The target is the sulfur reduction protein DsrE from Paenibacillus.

Target sequence: MKKIAIIVHASEAELGRALHSLLYAKELHEAGHEVKVFFDGAGTVWVKKFEDPASDFNPLYKAVKNLGLIAGVCEYCAHAFGVKDEVRASGLTTIGERDGHLSVAQFIADDYQIMTL

Starting nanobody, numbered sequentially along the chain: QVQLVESGGGSVQAGGSLRLSCAASGNVRSLYVMGWFRQGPGKEREGVASILLRHDLPYYTDSVKGRFTISQDNAKNTIYLQMNSLKPEDTAMYFCAGSRDMDAIGGRPEDFDYWGRGTQVTVSS

This is the structural model for those sequences.
Amino acid sequence: MKKIAIIVHASEAELGRALHSLLYAKELHEAGHEVKVFFDGAGTVWVKKFEDPASDFNPLYKAVKNLGLIAGVCEYCAHAFGVKDEVRASGLTTIGERDGHLSVAQFIADDYQIMTL
Amino acid sequence: QVQLVESGGGSVQAGGSLRLSCAASGNVRSLYVMGWFRQGPGKEREGVASILLRHDLPYYTDSVKGRFTISQDNAKNTIYLQMNSLKPEDTAMYFCAGSRDMDAIGGRPEDFDYWGRGTQVTVSS
Repeated sequence: MKKIAIIVHASEAELGRALHSLLYAKELHEAGHEVKVFFDGAGTVWVKKFEDPASDFNPLYKAVKNLGLIAGVCEYCAHAFGVKDEVRASGLTTIGERDGHLSVAQFIADDYQIMTL
Repeated sequence: QVQLVESGGGSVQAGGSLRLSCAASGNVRSLYVMGWFRQGPGKEREGVASILLRHDLPYYTDSVKGRFTISQDNAKNTIYLQMNSLKPEDTAMYFCAGSRDMDAIGGRPEDFDYWGRGTQVTVSS
């Protein structure tokens, strides 16, 4: 059993990486690992895009979300990329531990293996 | 080196159906994405549907959602495009494309490495 933090940095142009963050999270969870997905930086746009019911990938996203694997969204980054309202509407937890940013040092302190996409 | 060969094009009345096939050969294990593009007379080539091969995960442009279905047969290294409820505006040369880049699933032509020669689809009113 491992502890995995998946930090989504994929930009709007990198749909494949955003999708693989969800696919890997689901696979690792099914293998019995503790998995936490965080949307950070440009990756915060994917909360807005995947929450859209018209998205082809909304079912995959909802499957991962309903398993409780999406642990947070960077508060500062969601604001900076213009998706603060969509993140609030999603019900996802915002993380603002360092000036509104995600704290990677805390993941290391908690013995997470970090994967970025 | 990957070669892509399309088939199944033709002429059909509006409301009709066609099924396109694209057989891939060569170093097919390097591909993450395959997809269909189309180009009408005097228009830019546009994405129609794409599929993330390993995960069997499709993506569609809005104008074809609910009418077209992309699928694959891994044993034959072949993808298909089932086109139902065809409209005159679906008339175009249809191209098969392949990519080693997972981000090509978004359907941008510049993300695709390999291209077929195309097959003509003509839909009359």

Every structure and binding effect described here was predicted by computer, not measured.

The first step combined M102L+R108V in the binder's CDR3. M102 had rested against target G16, R17 and H20, while R108 only grazed target A13. Predicted affinity fell sharply, and the starting design remained the running best. The variant could not be placed reliably on the target. Branched leucine may fit this helical surface less well than flexible methionine, but either mutation could have been responsible.

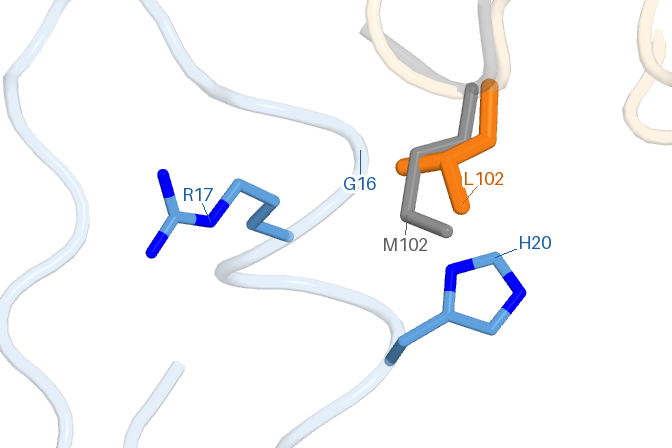
M102L near target G16, R17 and H20, with the old side chain gray, the new one orange and target residues blue. In every panel, a dashed line is a polar contact in that particular model; some don't hold up in repeat predictions, and the text doesn't count them.

Next came D103V in CDR3. The aspartate formed a salt bridge with target R17 and hydrogen bonds to the backbone of G16 and R17, despite lying against the similarly charged E14. The result was a large fall in predicted affinity. No dependable binding pose emerged, probably because valine can neither pair with arginine nor accept those hydrogen bonds.

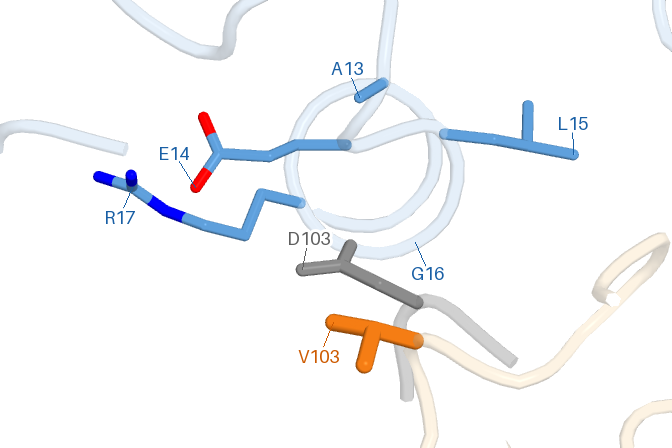
D103V beside target E14, G16 and R17.

L57Y changed a CDR2 leucine that leaned on the ring of target F57. Predicted affinity fell steeply. The binder's placement became uncertain, and one possible reason is that the longer, hydroxyl-tipped tyrosine did not fit the space leucine had filled.

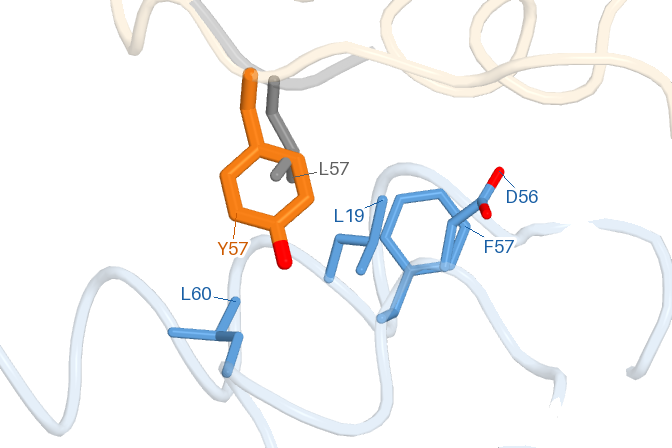
Binder L57Y among target L19, D56, F57 and L60.

In CDR1, Y32K replaced a tyrosine that just brushed target H20. Predicted affinity rose, and this variant became the running best. The lysine made no lasting contact with the target, so direct interactions did not explain the gain.

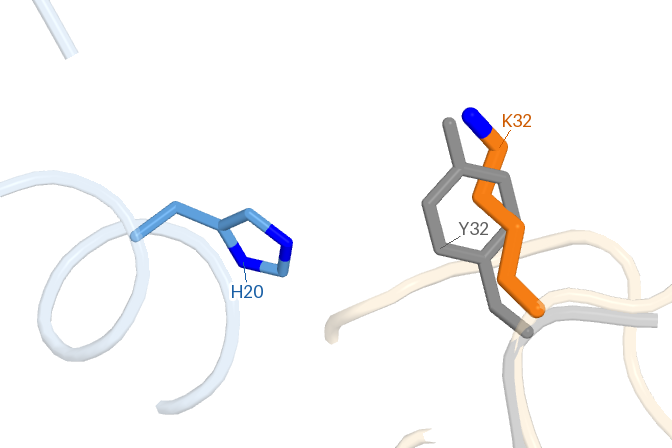
Y32K with target H20.

With Y32K carried forward, H55Q altered a CDR2 histidine lying against target H20 and L23. This time predicted affinity fell. Glutamine kept both contacts and added a hydrogen bond to H20. The flat histidine ring may have covered this helical patch better, and a new hydrogen bond need not repay the cost of taking polar groups out of water.

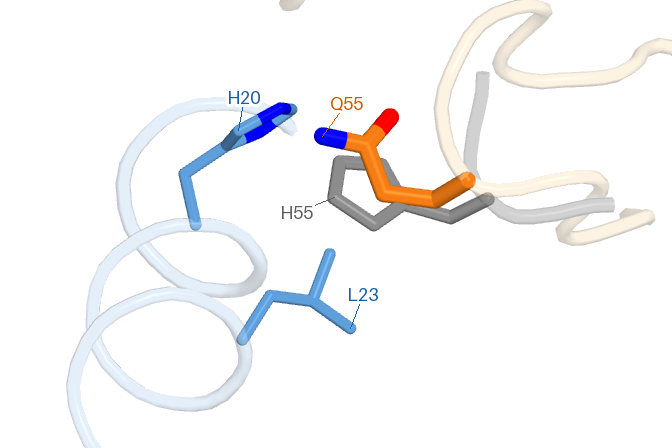
H55Q next to target H20 and L23.

L52F+R54K paired two CDR2 mutations. L52 touched target H20, whereas R54 had no regular partner on the target. A steep fall in predicted affinity followed. The complex could not be modelled with confidence. Crowding by the larger phenylalanine was a plausible cause, though this step did not separate the mutations.

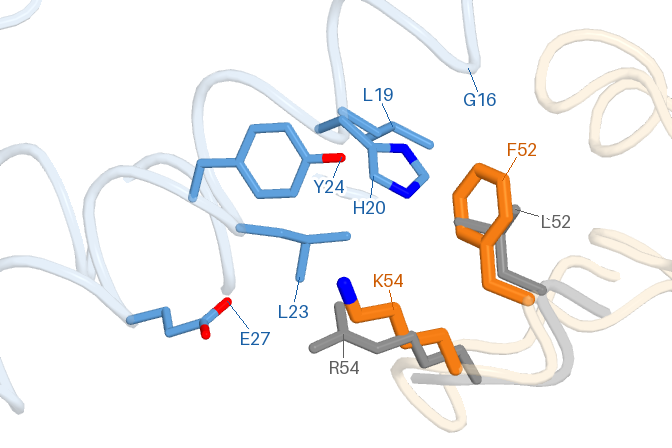
L52F+R54K near target L19, H20, L23 and Y24.

M102P put proline where the binder's methionine met target G16, R17 and H20. Predicted affinity fell far below that of the running best. Proline only skimmed G16 and H20, neighbouring D103 lost its salt bridge and close fit with target R17, and binder Y59 lost contact with target D56. The short, rigid residue probably both removed contact surface and distorted the loop.

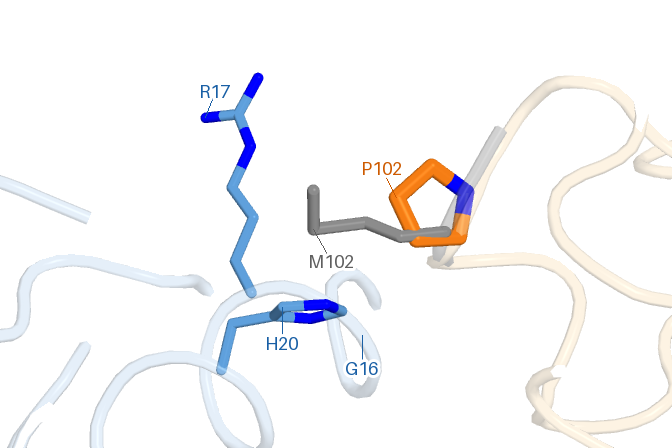
M102P with target G16, R17 and H20.

D103K reversed the charge of the binder residue that held target R17 and the backbone of G16 and R17. Predicted affinity fell heavily, and no reliable pose was found. Although lysine might have complemented target E14, it would likely repel R17, and its side chain cannot accept backbone hydrogen bonds.

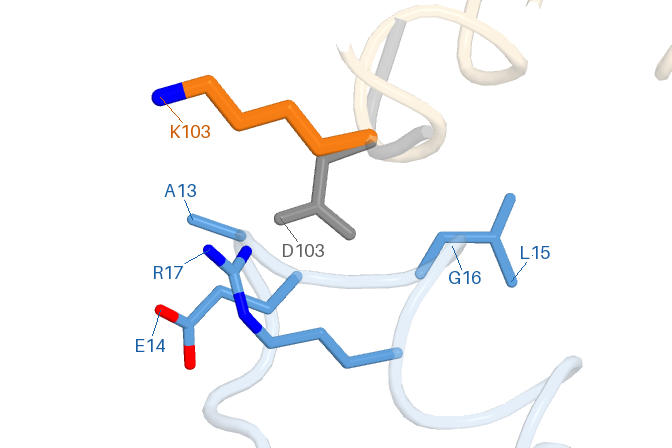
D103K laid onto the earlier design's pose, beside target E14, G16 and R17.

I105L+R108V changed the CDR3 isoleucine that sat against target L15 and L19, along with the arginine that grazed target A13. The fall in predicted affinity was large, and the binding geometry was left uncertain. Leucine is about as hydrophobic as isoleucine but branches differently, so shape may have mattered, as may the loss of arginine.

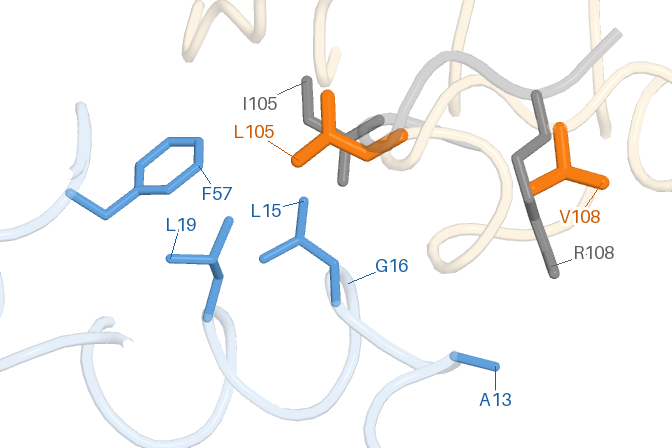
I105L+R108V near target A13, L15 and L19.

I105Y+R108S revisited the same binder positions, facing target L15 and L19 and the edge of A13. Again predicted affinity fell sharply, with no trustworthy pose to inspect. Tyrosine may have been too bulky for the leucine patch, but its effect could not be separated from that of R108S.

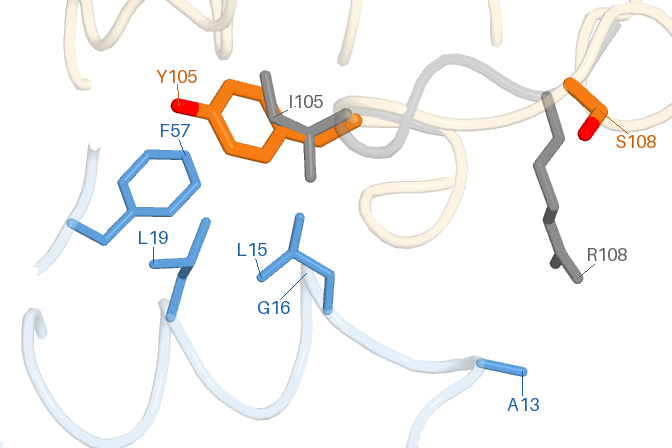
I105Y+R108S laid onto the earlier design's pose, near target A13, L15 and L19.

P58R+G107L changed a CDR2 proline in faint contact with target F57 and a CDR3 glycine with no consistent target contact. Predicted affinity rose, and both mutations joined Y32K in the running best. R58 only brushed target D56 and F57, and L107 found no steady partner. Elsewhere, the binder's framework K65 gained a hydrogen bond to the backbone of target A54, binder R108 settled against target A13, and binder H55 lost contact with target H20. The benefit may therefore have come indirectly, from a shift in how the loops sat.

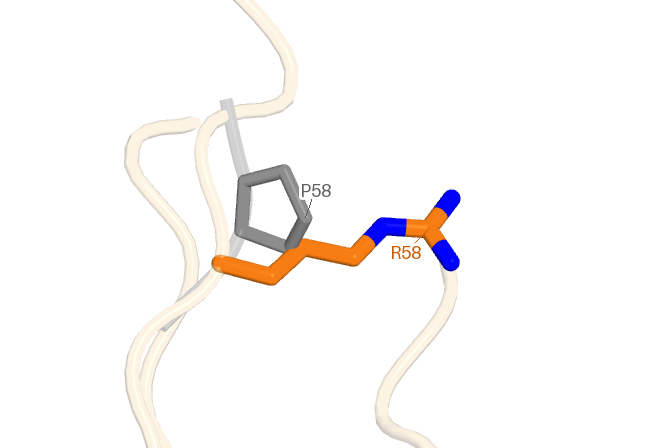
P58R, with no target residue close enough to be drawn.

M102F+I105L followed in CDR3, where M102 covered target G16, R17 and H20, and I105 now reached target F57 as well as L15 and L19. Predicted affinity fell a long way. Phenylalanine kept the methionine's partners, but leucine retained only L15. This suggested a poorer hydrophobic fit at 105, without ruling out a cost from the ring at 102.

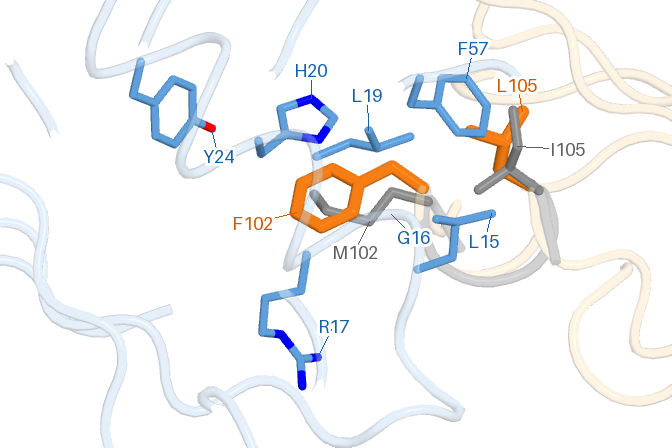
M102F+I105L among target L15, G16, R17, L19, H20 and F57.

I105Q alone put a polar amide where the binder's isoleucine met target L15, L19 and F57. Predicted affinity fell, though less than in the preceding step. Glutamine still reached both leucines but not F57, and its amide was probably a poorer match for these oily side chains.

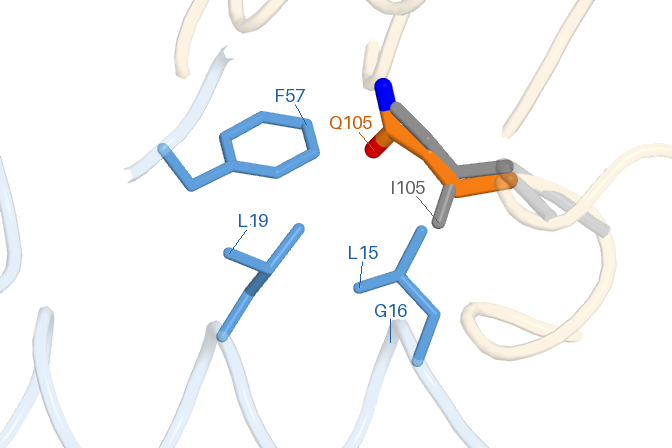
I105Q beside target L15, L19 and F57.

D103F+I105S replaced both the aspartate bonded to target G16 and R17 and the isoleucine on target L15, L19 and F57. Together they brought a large fall in predicted affinity. Phenylalanine lay against target G16, R17, H20 and L117 without the aspartate's polar bonds, and serine scarcely reached L15 and L19. Binder M102 also lost target G16 and R17, and binder K65 its bond to target A54. The new aromatic contacts apparently could not offset these losses.

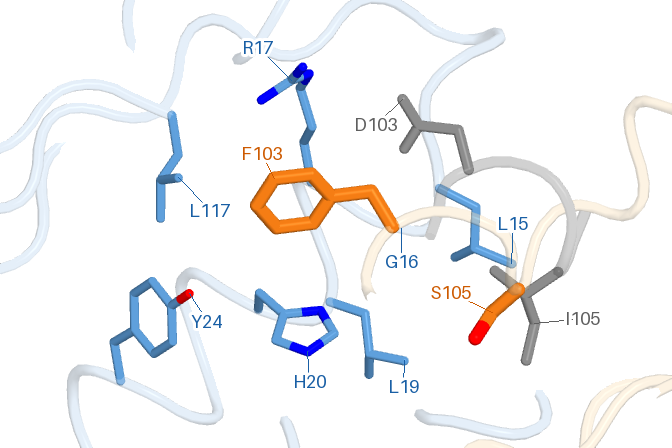
D103F+I105S near target L15, G16, R17, L19, H20 and L117.

D103Y+G106S exchanged the same aspartate, the partner of target R17, and a CDR3 glycine that lightly touched target L15. Predicted affinity fell steeply, and the variant had no well-defined pose. Losing the carboxylate was a likely cause, consistent with the other mutations at 103, although serine may also have constrained the loop.

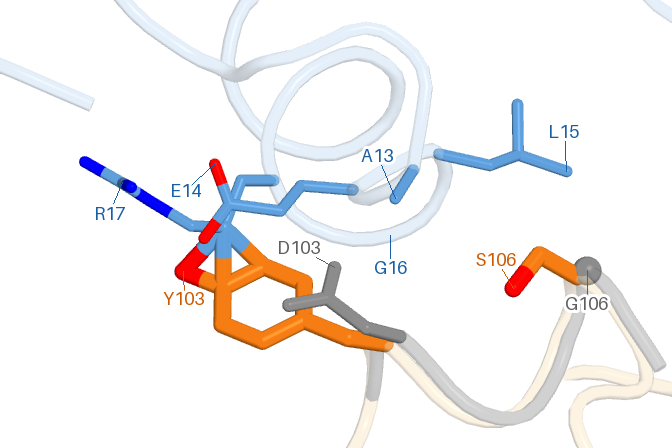
D103Y+G106S with target E14, L15, G16 and R17.

L52I+Y59F altered two CDR2 residues, L52 against target H20 and Y59 against target L15 and F57. Predicted affinity fell by a wide margin. Isoleucine still met H20, while phenylalanine kept only F57. Binder H55 regained target H20, but binder K65 lost its hydrogen bond to target A54. These modest chemical changes may have shifted the loop, though the contacts did not explain so large a fall.

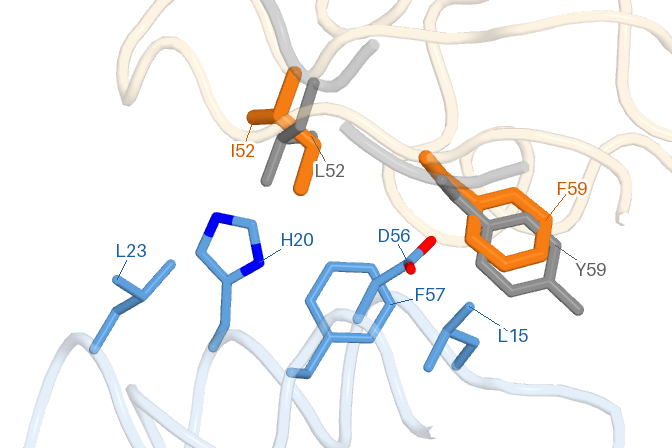
L52I+Y59F near target L15, H20, D56 and F57.

R54K+Y59K placed lysines in CDR2, replacing an arginine without a stable target contact and the tyrosine on target L15 and F57. Predicted affinity rose, and both mutations entered the running best. K54 likewise had no steady partner, while K59 kept L15 and F57, probably through its hydrocarbon stem. Positive charge near target D56 may have helped, but no salt bridge appeared and neither mutation was tested alone.

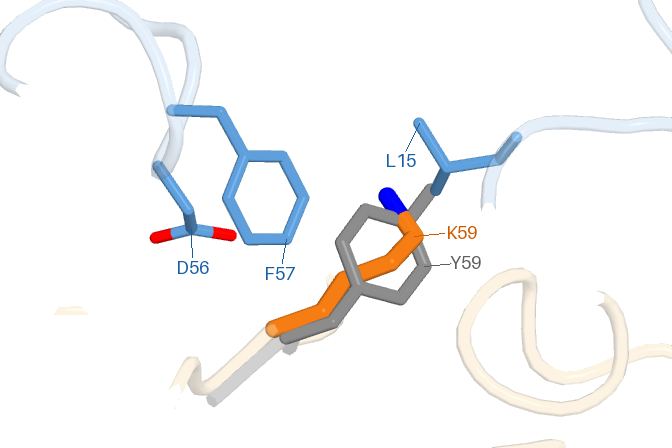
Y59K beside target L15, D56 and F57.

The best design overall carried Y32K+R54K+P58R+Y59K+G107L. Its predicted affinity was far above that of the starting nanobody, and its interface was modelled with confidence.

Final sequence: QVQLVESGGGSVQAGGSLRLSCAASGNVRSLKVMGWFRQGPGKEREGVASILLKHDLRKYTDSVKGRFTISQDNAKNTIYLQMNSLKPEDTAMYFCAGSRDMDAIGLRPEDFDYWGRGTQVTVSS

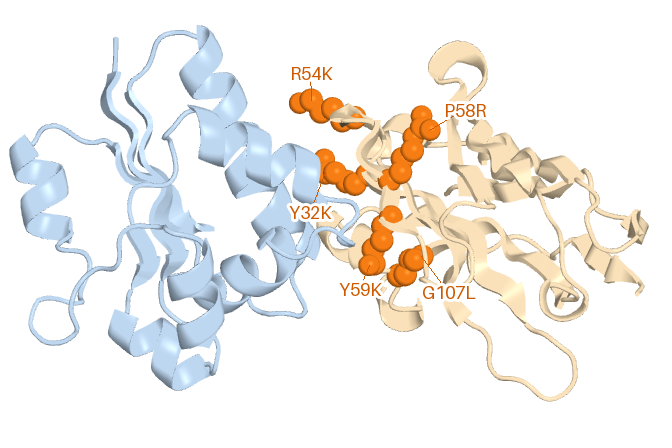
The whole final complex, with the target pale blue, the binder pale orange and the side chains that differ from the start as orange spheres.

The predictions favored a binder that kept its central CDR3 contacts: aspartate at 103 for target R17 and the backbone of G16 and R17, flexible methionine at 102 across target G16, R17 and H20, and hydrophobic isoleucine at 105 on target L15 and L19. In CDR2 they favored leucine at 52 against target H20, with histidine at 55 and leucine at 57, both of which ended up against target L23. Position 59 reached target L15 and F57 as either tyrosine or lysine. From the binder's framework, the backbone of Y60 hydrogen-bonded to target D56, and K65 to the backbone of target A54.

The predictions disfavored replacing binder D103, putting proline at 102, tyrosine at 57 or glutamine at 55 or 105, and every pair that altered 52, 102 or 105, even conservatively. Gains in predicted affinity came mostly from mutations around the rim of the interface, in steps that each added positive charge, although charge itself was never isolated as the cause.